# Fitting a helical minibinder to mugwort profilin

A protein surface that mixes aromatic and aliphatic side chains with charged ones poses a double problem. A binder must cover the nonpolar groups without stripping water from charges that have no other partner. Profilin-1 from Artemisia vulgaris presented such a site, formed by its two terminal helices and the neighboring loops.

Target sequence: SWQTYVDDHLMCDIEGTGQHLTSAAIFGTDGTVWAKSASFPEFKPNEIDAIIKEFNEAGQLAPTGLFLGGAKYMVIQGEAGAVIRGKKGAGGICIKKTGQAMVFGIYDEPVAPGQCNMVVERLGDYLLDQGM

Starting minibinder: NKMSLKKLLKKLKKERKALKKQVKAAKKTNKKAHKEFMKIAKEKGIKGNLPEKLMDYMPPYARVYFKLLRALETVQYQIRKVKAAM

This is the structural model for those sequences.
Amino acid sequence: SWQTYVDDHLMCDIEGTGQHLTSAAIFGTDGTVWAKSASFPEFKPNEIDAIIKEFNEAGQLAPTGLFLGGAKYMVIQGEAGAVIRGKKGAGGICIKKTGQAMVFGIYDEPVAPGQCNMVVERLGDYLLDQGM
Amino acid sequence: NKMSLKKLLKKLKKERKALKKQVKAAKKTNKKAHKEFMKIAKEKGIKGNLPEKLMDYMPPYARVYFKLLRALETVQYQIRKVKAAM
């Protein structure tokens, strides 16, 4: 199931440090939830729609912020059409788009932005390799 | 001490090289498993949501690949920590 990928490959130990993402999820590119960690925020449909729109045309969220579960993230350097990254204090979010999925990771200190990016993007790359 | 850290760094770099090889092999095994699934699906006339059925087939192969990849990432982290202490 898709839950296995969230539990085993997103919510896993990071670099042997004993650290973990705060929450994670996999959505279809149509905005439907495929799987999420129990800790994943209570999102609104318009928040997911805005993220999808950002993937279709980069630069939409930078002026207003990325919202998820009512929390606001400042959009930082991503990869147009492929990766959205956001910061909220010492924590943040990374979202990796594939052909059919969007892989979400949310982190707080002491997890570093690069650690979150690594965890999220390696699963996204694996899904791309599988034609997803 | 510095000599002890230099010896540890050499050991970690050797382990990193070995793990890179194992990750590459596991990636190839995952590609073979994907191709095997597609062959079986065609032979048995399986239709419908093939991408979802593929991802239900792949977990044993994914588990091995990500276990090795996480081990490699752990060693790479340890190398960075040792270098920073030198």

All structures and effects described here were computed by structure prediction, not measured. Each mutant was compared with its parent, the best design up to that point. Target residues are identified as such, and all others belong to the binder.

The binder's second helix initially supplied most of the interface, from Pro51 to Arg80, while its first helix contributed Lys27, Asn30 and His34.

## The central face and its charged neighbors

Following A62K, F66W and R70F, the target was predicted to be bound far worse than by the parent. Ala62 had rested against target Tyr126, Phe66 against target His9, Arg122, Leu123 and Tyr126, and Arg70 against target Cys12. The mutant could not be placed reliably. Crowding was a plausible cause, but no single substitution could be blamed.

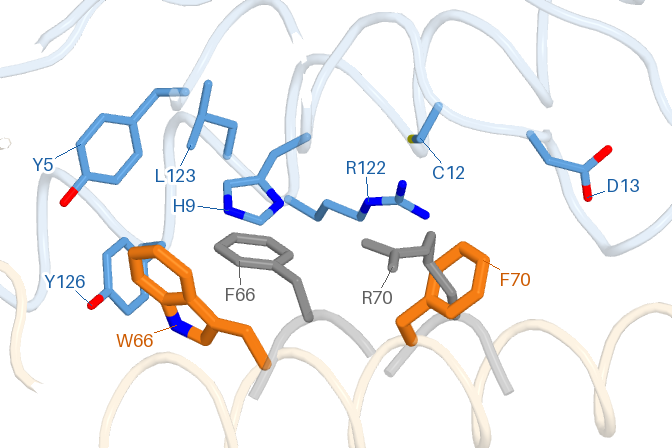
F66W and R70F laid onto the parent's pose near target His9, Cys12 and Tyr126, with old side chains gray, new ones orange and target residues blue. These views use one predicted model apiece and draw its polar contacts as dashes; the text goes by what most predictions agree on, which may be fewer bonds.

For A62G alone, predicted affinity was severely compromised. Glycine scarcely reached target Tyr126, and Asn30 and Pro51 also lost packing. Alanine's methyl group probably both filled a small space and steadied the helix.

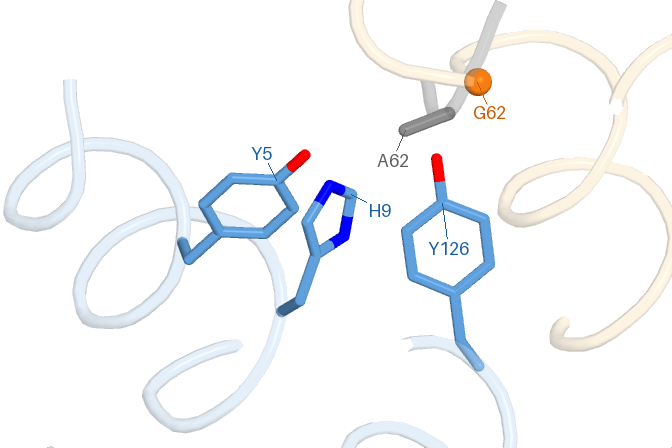
A62G beside target Tyr5, His9 and Tyr126.

Per the model, R63E probably lowered affinity greatly. Arg63 had only grazed target His9, but glutamate brought a negative charge close to target Asp8. Repulsion was the likely cause, and new hydrogen bonds from Arg70 did not compensate.

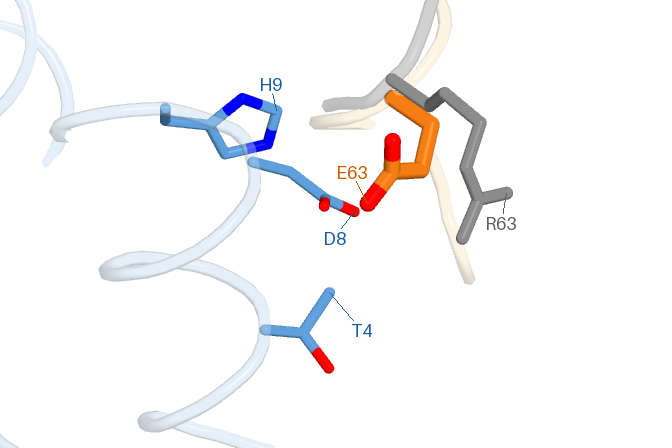
R63E near target Thr4, Asp8 and His9.

Following R70Y, E73V and R80E, the binder was expected to hold the target far less tightly. The substitutions removed two salt bridges, Glu73 to target Arg122 and Arg80 to target Glu15, and replaced the side chain lying on target Cys12. With no dependable model of the complex, their separate costs remained unknown. The starting design was still the parent.

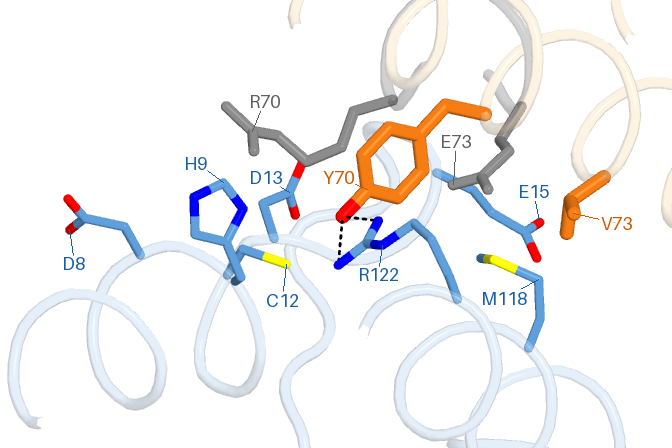
R70Y and E73V near target Cys12, Met118 and Arg122.

## Along the second helix

With P51G, the target was predicted to be bound better than by the parent, and the substitution was carried forward. Proline had contacted target Gln100 and Met132, whereas glycine only brushed the latter. However, Met55 gained packing against target Tyr126, as did Pro59 against target Tyr5. Removing proline's backbone constraint may have let this stretch settle more closely.

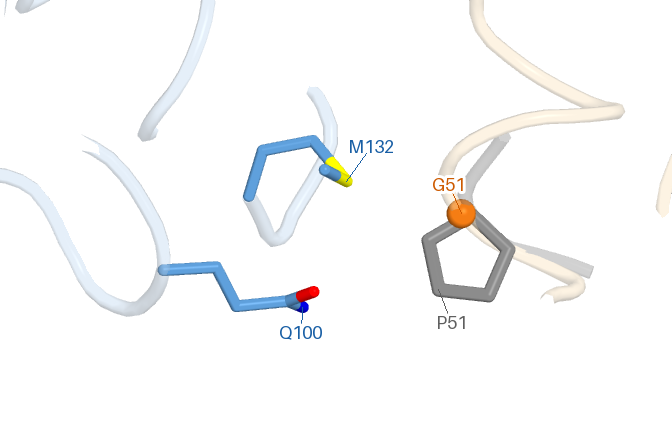
P51G beside target Gln100 and Met132.

For E52D, Y65F and R70H, computed affinity was essentially unaltered, so the parent was kept. Asp52 formed a hydrogen bond to target Trp2, which glutamate had hardly reached. His70 exchanged arginine's packing on target Cys12 and Arg122 for hydrogen bonding to target Asp13. Phe65 still lay against target Tyr126, suggesting that the binder's hydroxyl there was dispensable.

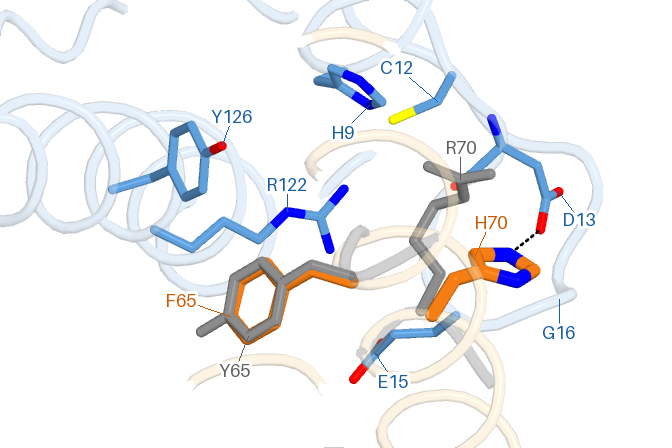
R70H and Y65F with target Cys12, Asp13, Arg122 and Tyr126.

According to the model, N30D, E73P and Q76E probably reduced affinity sharply. Asp30 retained its contacts with target Tyr126 and added a hydrogen bond to target Gln130, while position 76 had no lasting contact in either form. Pro73 touched target Met118 but lost the salt bridge to target Arg122, and distant Met55 lost contacts too. Proline cannot donate a backbone hydrogen bond, so it may have distorted the helix.

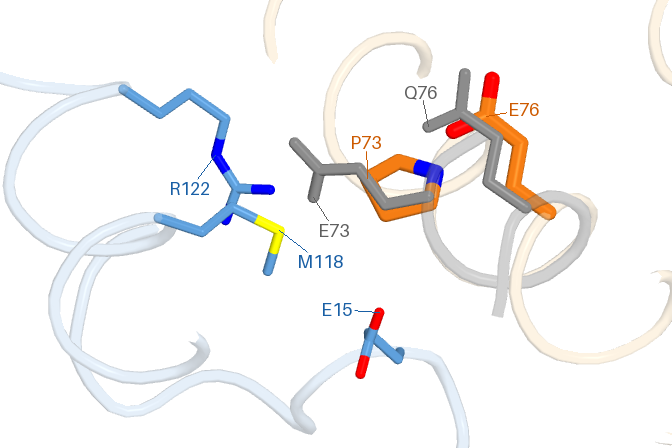
E73P and Q76E near target Glu15, Met118 and Arg122.

Following M58L, P59I and E73A, the binder was predicted to bind more tightly, and this mutant became the parent. Leu58 packed against target Gln130, which methionine had only skimmed. Ile59 covered target Thr4 as well as Tyr5. Ala73 kept contact with target Met118 while giving up target Arg122.

Elsewhere, Met55 reached target Leu127, Ala62 reached target Tyr5, and Asn30 hydrogen-bonded to target Gln130. Broader packing and a more helix-friendly sequence may have contributed, although no substitution was isolated. The salt bridge at position 73 was evidently not essential.

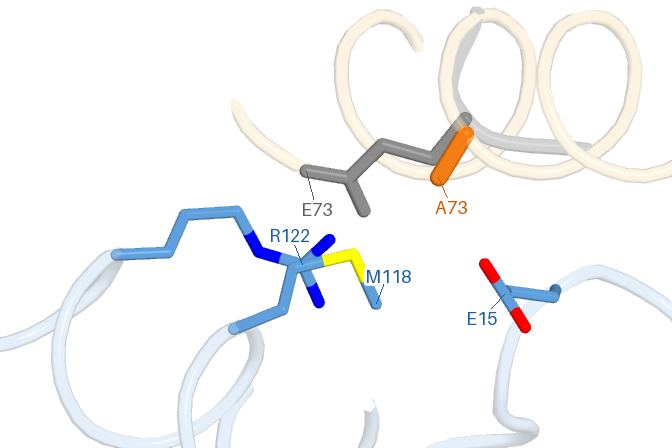
E73A beside target Glu15, Met118 and Arg122.

## Around the target's tyrosines

After F66M, the target was expected to be bound about as well as by the parent, which was retained. Methionine met the same target residues as phenylalanine: His9, Arg122, Leu123 and Tyr126. This position apparently accepted nonpolar bulk with or without a ring.

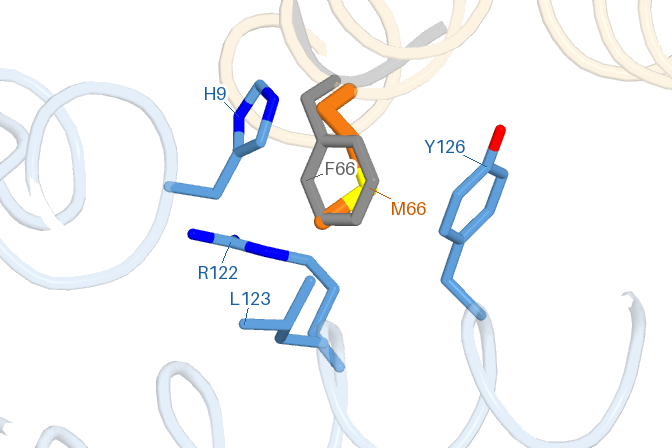
F66M among target His9, Arg122, Leu123 and Tyr126.

For I59A, modelled affinity was about the same, and isoleucine stayed. Alanine lost target Thr4 and made only marginal contact with target Tyr5, while Arg70 gained a hydrogen bond to the backbone of target Asp8. Isoleucine's extra packing therefore seemed unlikely to explain the earlier gain.

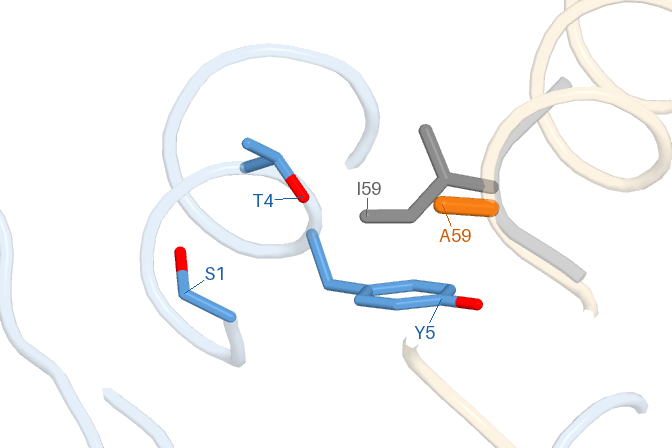
I59A near target Ser1, Thr4 and Tyr5.

Per the model, N30D, M55G and A73G probably lowered affinity. Met55 had nestled among target Trp2, Tyr5, Tyr126, Leu127, Gln130 and Met132, but glycine preserved only the backbone hydrogen bond to target Tyr5. Gly73 lost target Met118, and Asp30 lacked the hydrogen bond to target Gln130. Emptying the methionine's pocket was a likely cost, though the glycines could also have loosened the helix.

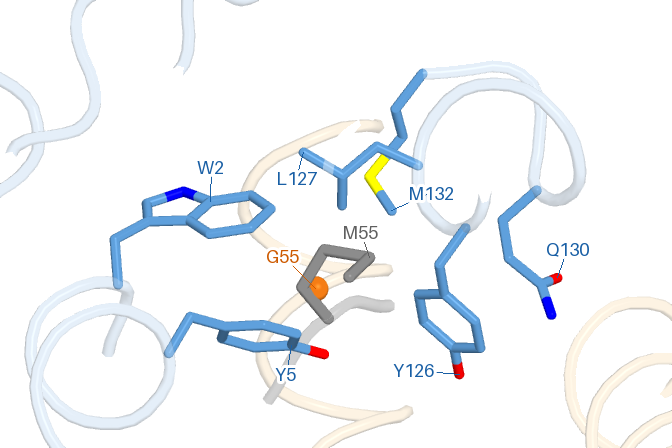
M55G among target Trp2, Tyr5, Tyr126, Leu127, Gln130 and Met132.

Following K27N, D56Q and L58D, the binder was predicted to bind less tightly. Asn27 gave up lysine's salt bridge to target Asp129, whereas Gln56 maintained the hydrogen bond to the backbone of target Ser1. Asp58 traded packing on target Gln130 for hydrogen bonds to target Tyr5 and Tyr126. Those bonds may not have repaid the lost ion pair and the cost of partly burying a carboxylate.

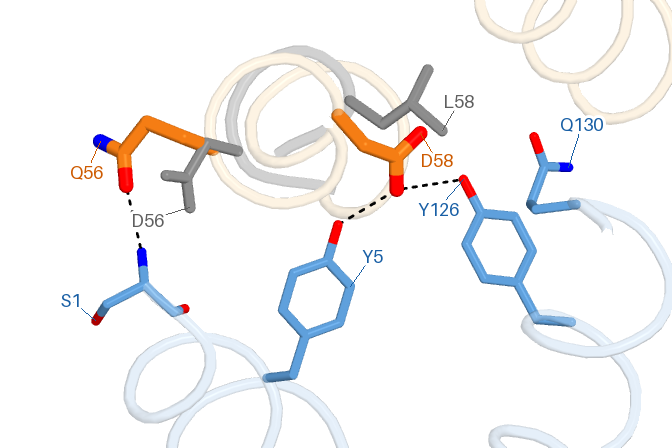
L58D and D56Q near target Ser1, Tyr5, Tyr126 and Gln130.

## The flanking loops and the face between them

For G51N, R63W and A73I, predicted affinity was compromised. Asn51 gained a hydrogen bond to target Gln100, and Ile73 reached target Glu15 as well as Met118. Trp63, however, lost the salt bridge that arginine made with target Asp8 in this parent, and Asn30 lost its bond to target Gln130. The contacts did not single out a cause.

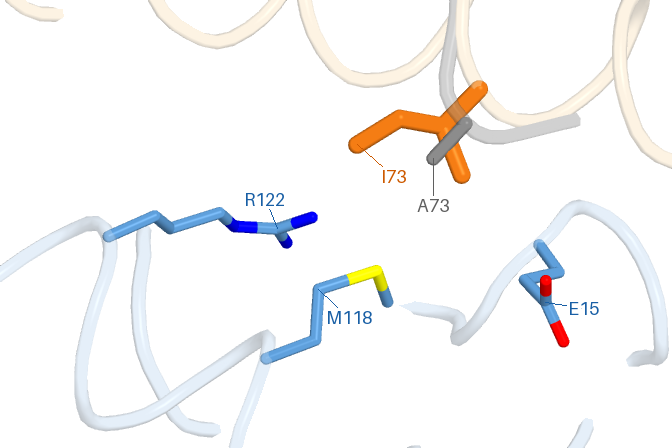
A73I beside target Glu15, Met118 and Arg122.

In the model, E52R, R63K and Y77H probably left affinity much as it was, and the parent was kept. Position 52 remained at the fringe of target Trp2. His77 preserved tyrosine's packing on target Glu15 and Thr17 and added a hydrogen bond to the former. Lys63 made no salt bridge to target Asp8, so that bridge was either dispensable or compensated for.

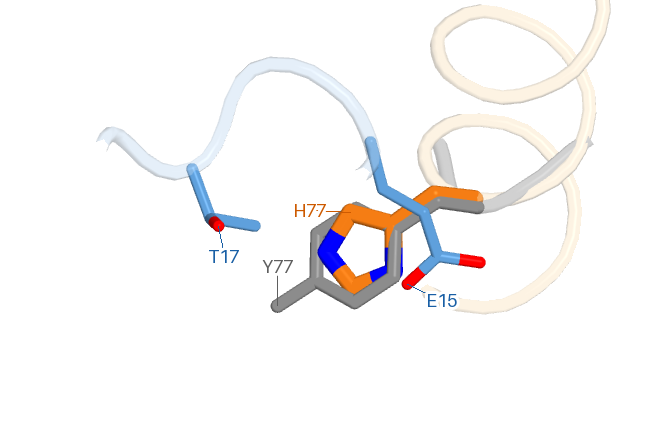
Y77H beside target Glu15 and Thr17.

Following G51F, the binder was expected to bind about as tightly as the parent, so glycine remained. Phenylalanine lay against target Gln100, Gly131 and Met132, where glycine had made almost no contact. Since such different residues performed alike, the benefit of P51G probably came from removing proline rather than from small size.

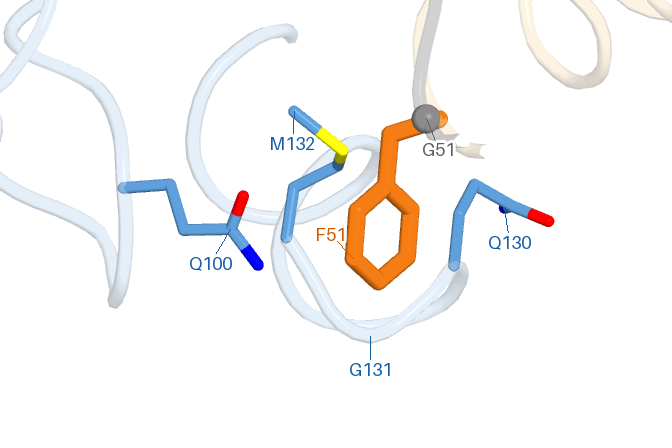
G51F near target Gln100, Gly131 and Met132.

With E52L, Y77H and R80K, the target was predicted to be bound about as well as before, and none was carried forward. Leu52 gained packing on target Trp2, and His77 again hydrogen-bonded to target Glu15, while Lys80 lost arginine's salt bridge to that glutamate. These peripheral changes were either minor or mutually offsetting.

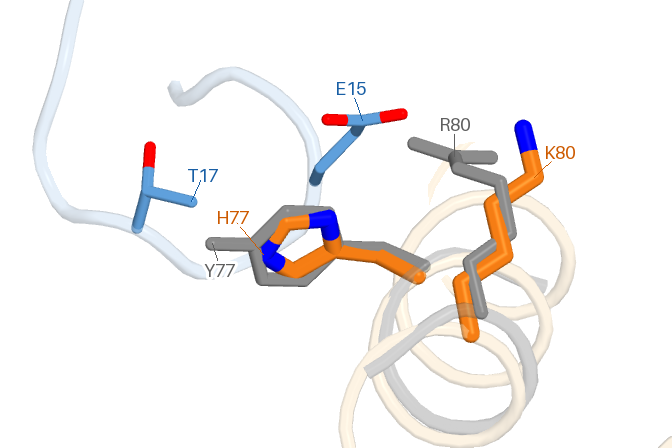
Y77H and R80K near target Glu15 and Thr17.

For A62K, Y65W and Y77W, computed affinity fell steeply. Lys62 kept alanine's contacts with target Tyr5 and Tyr126 and extended to target His9, while Phe66 lost target His9 and Leu123. Trp65 stayed on target Tyr126, but Trp77 lost its hold on the target loop, and the Lys27 salt bridge disappeared. Lysine may have displaced Phe66, which would fit the earlier A62K mutant, although it was never tested alone.

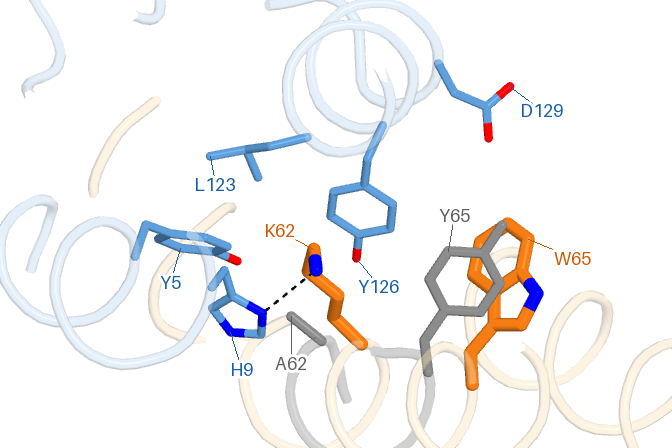
A62K and Y65W near target Tyr5, His9, Leu123 and Tyr126.

Per the model, Y77H alone probably did not alter affinity, and tyrosine was retained. Both rings packed against target Glu15 and Thr17. Histidine's added hydrogen bond brought no evident advantage, perhaps because water already satisfied the glutamate.

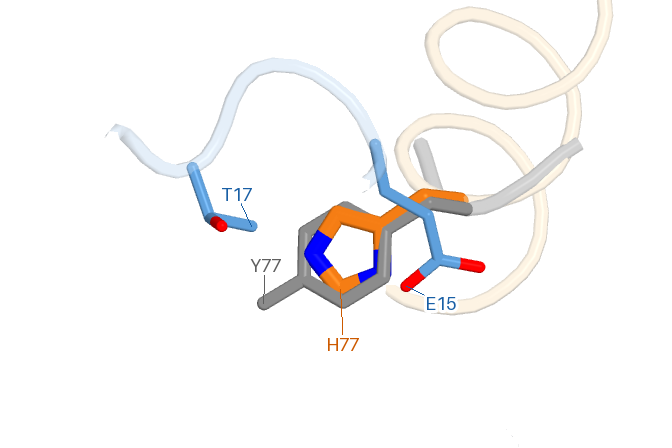
The single substitution Y77H with target Glu15 and Thr17.

## The whole interface

The best design carried P51G, M58L, P59I and E73A. It was predicted to bind far better than the starting design, with a confidently modelled interface.

Final sequence: NKMSLKKLLKKLKKERKALKKQVKAAKKTNKKAHKEFMKIAKEKGIKGNLGEKLMDYLIPYARVYFKLLRALATVQYQIRKVKAAM

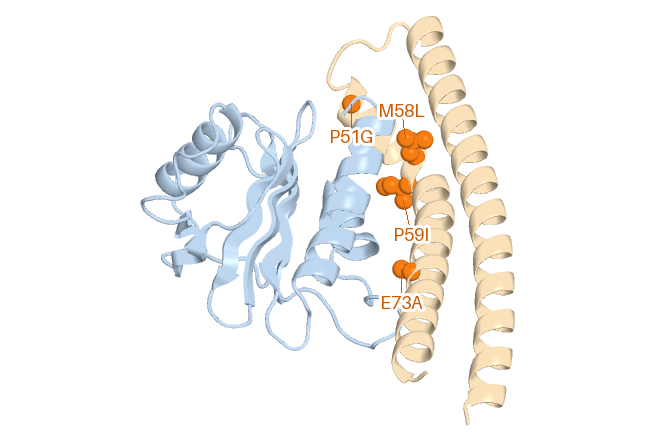
The final complex, with the target pale blue, the binder pale orange and the side chains that differ from the start as orange spheres.

The predictions favored a nonpolar core matched in size to the surface around target Tyr5 and Tyr126. It comprised methionine at binder position 55, leucine at 58, alanine at 62, tyrosine or phenylalanine at 65, and phenylalanine or methionine at 66. Alanine sufficed at 73 against target Met118. Around this core, the best design paired Lys27 with target Asp129, and Asn30 and His34 with target Gln130. Position 63 accepted arginine or lysine near target Asp8, and 77 accepted tyrosine or histidine. Added contact at 51, 52 or 59 brought no clear predicted benefit.

The clearest features to avoid were proline at 51, glycine at 62 and glutamate at 63, each isolated by a single substitution. With less certainty, because they appeared only in combinations, the predictions also disfavored glycine at 55, aspartate at 58, lysine at 62 and proline at 73.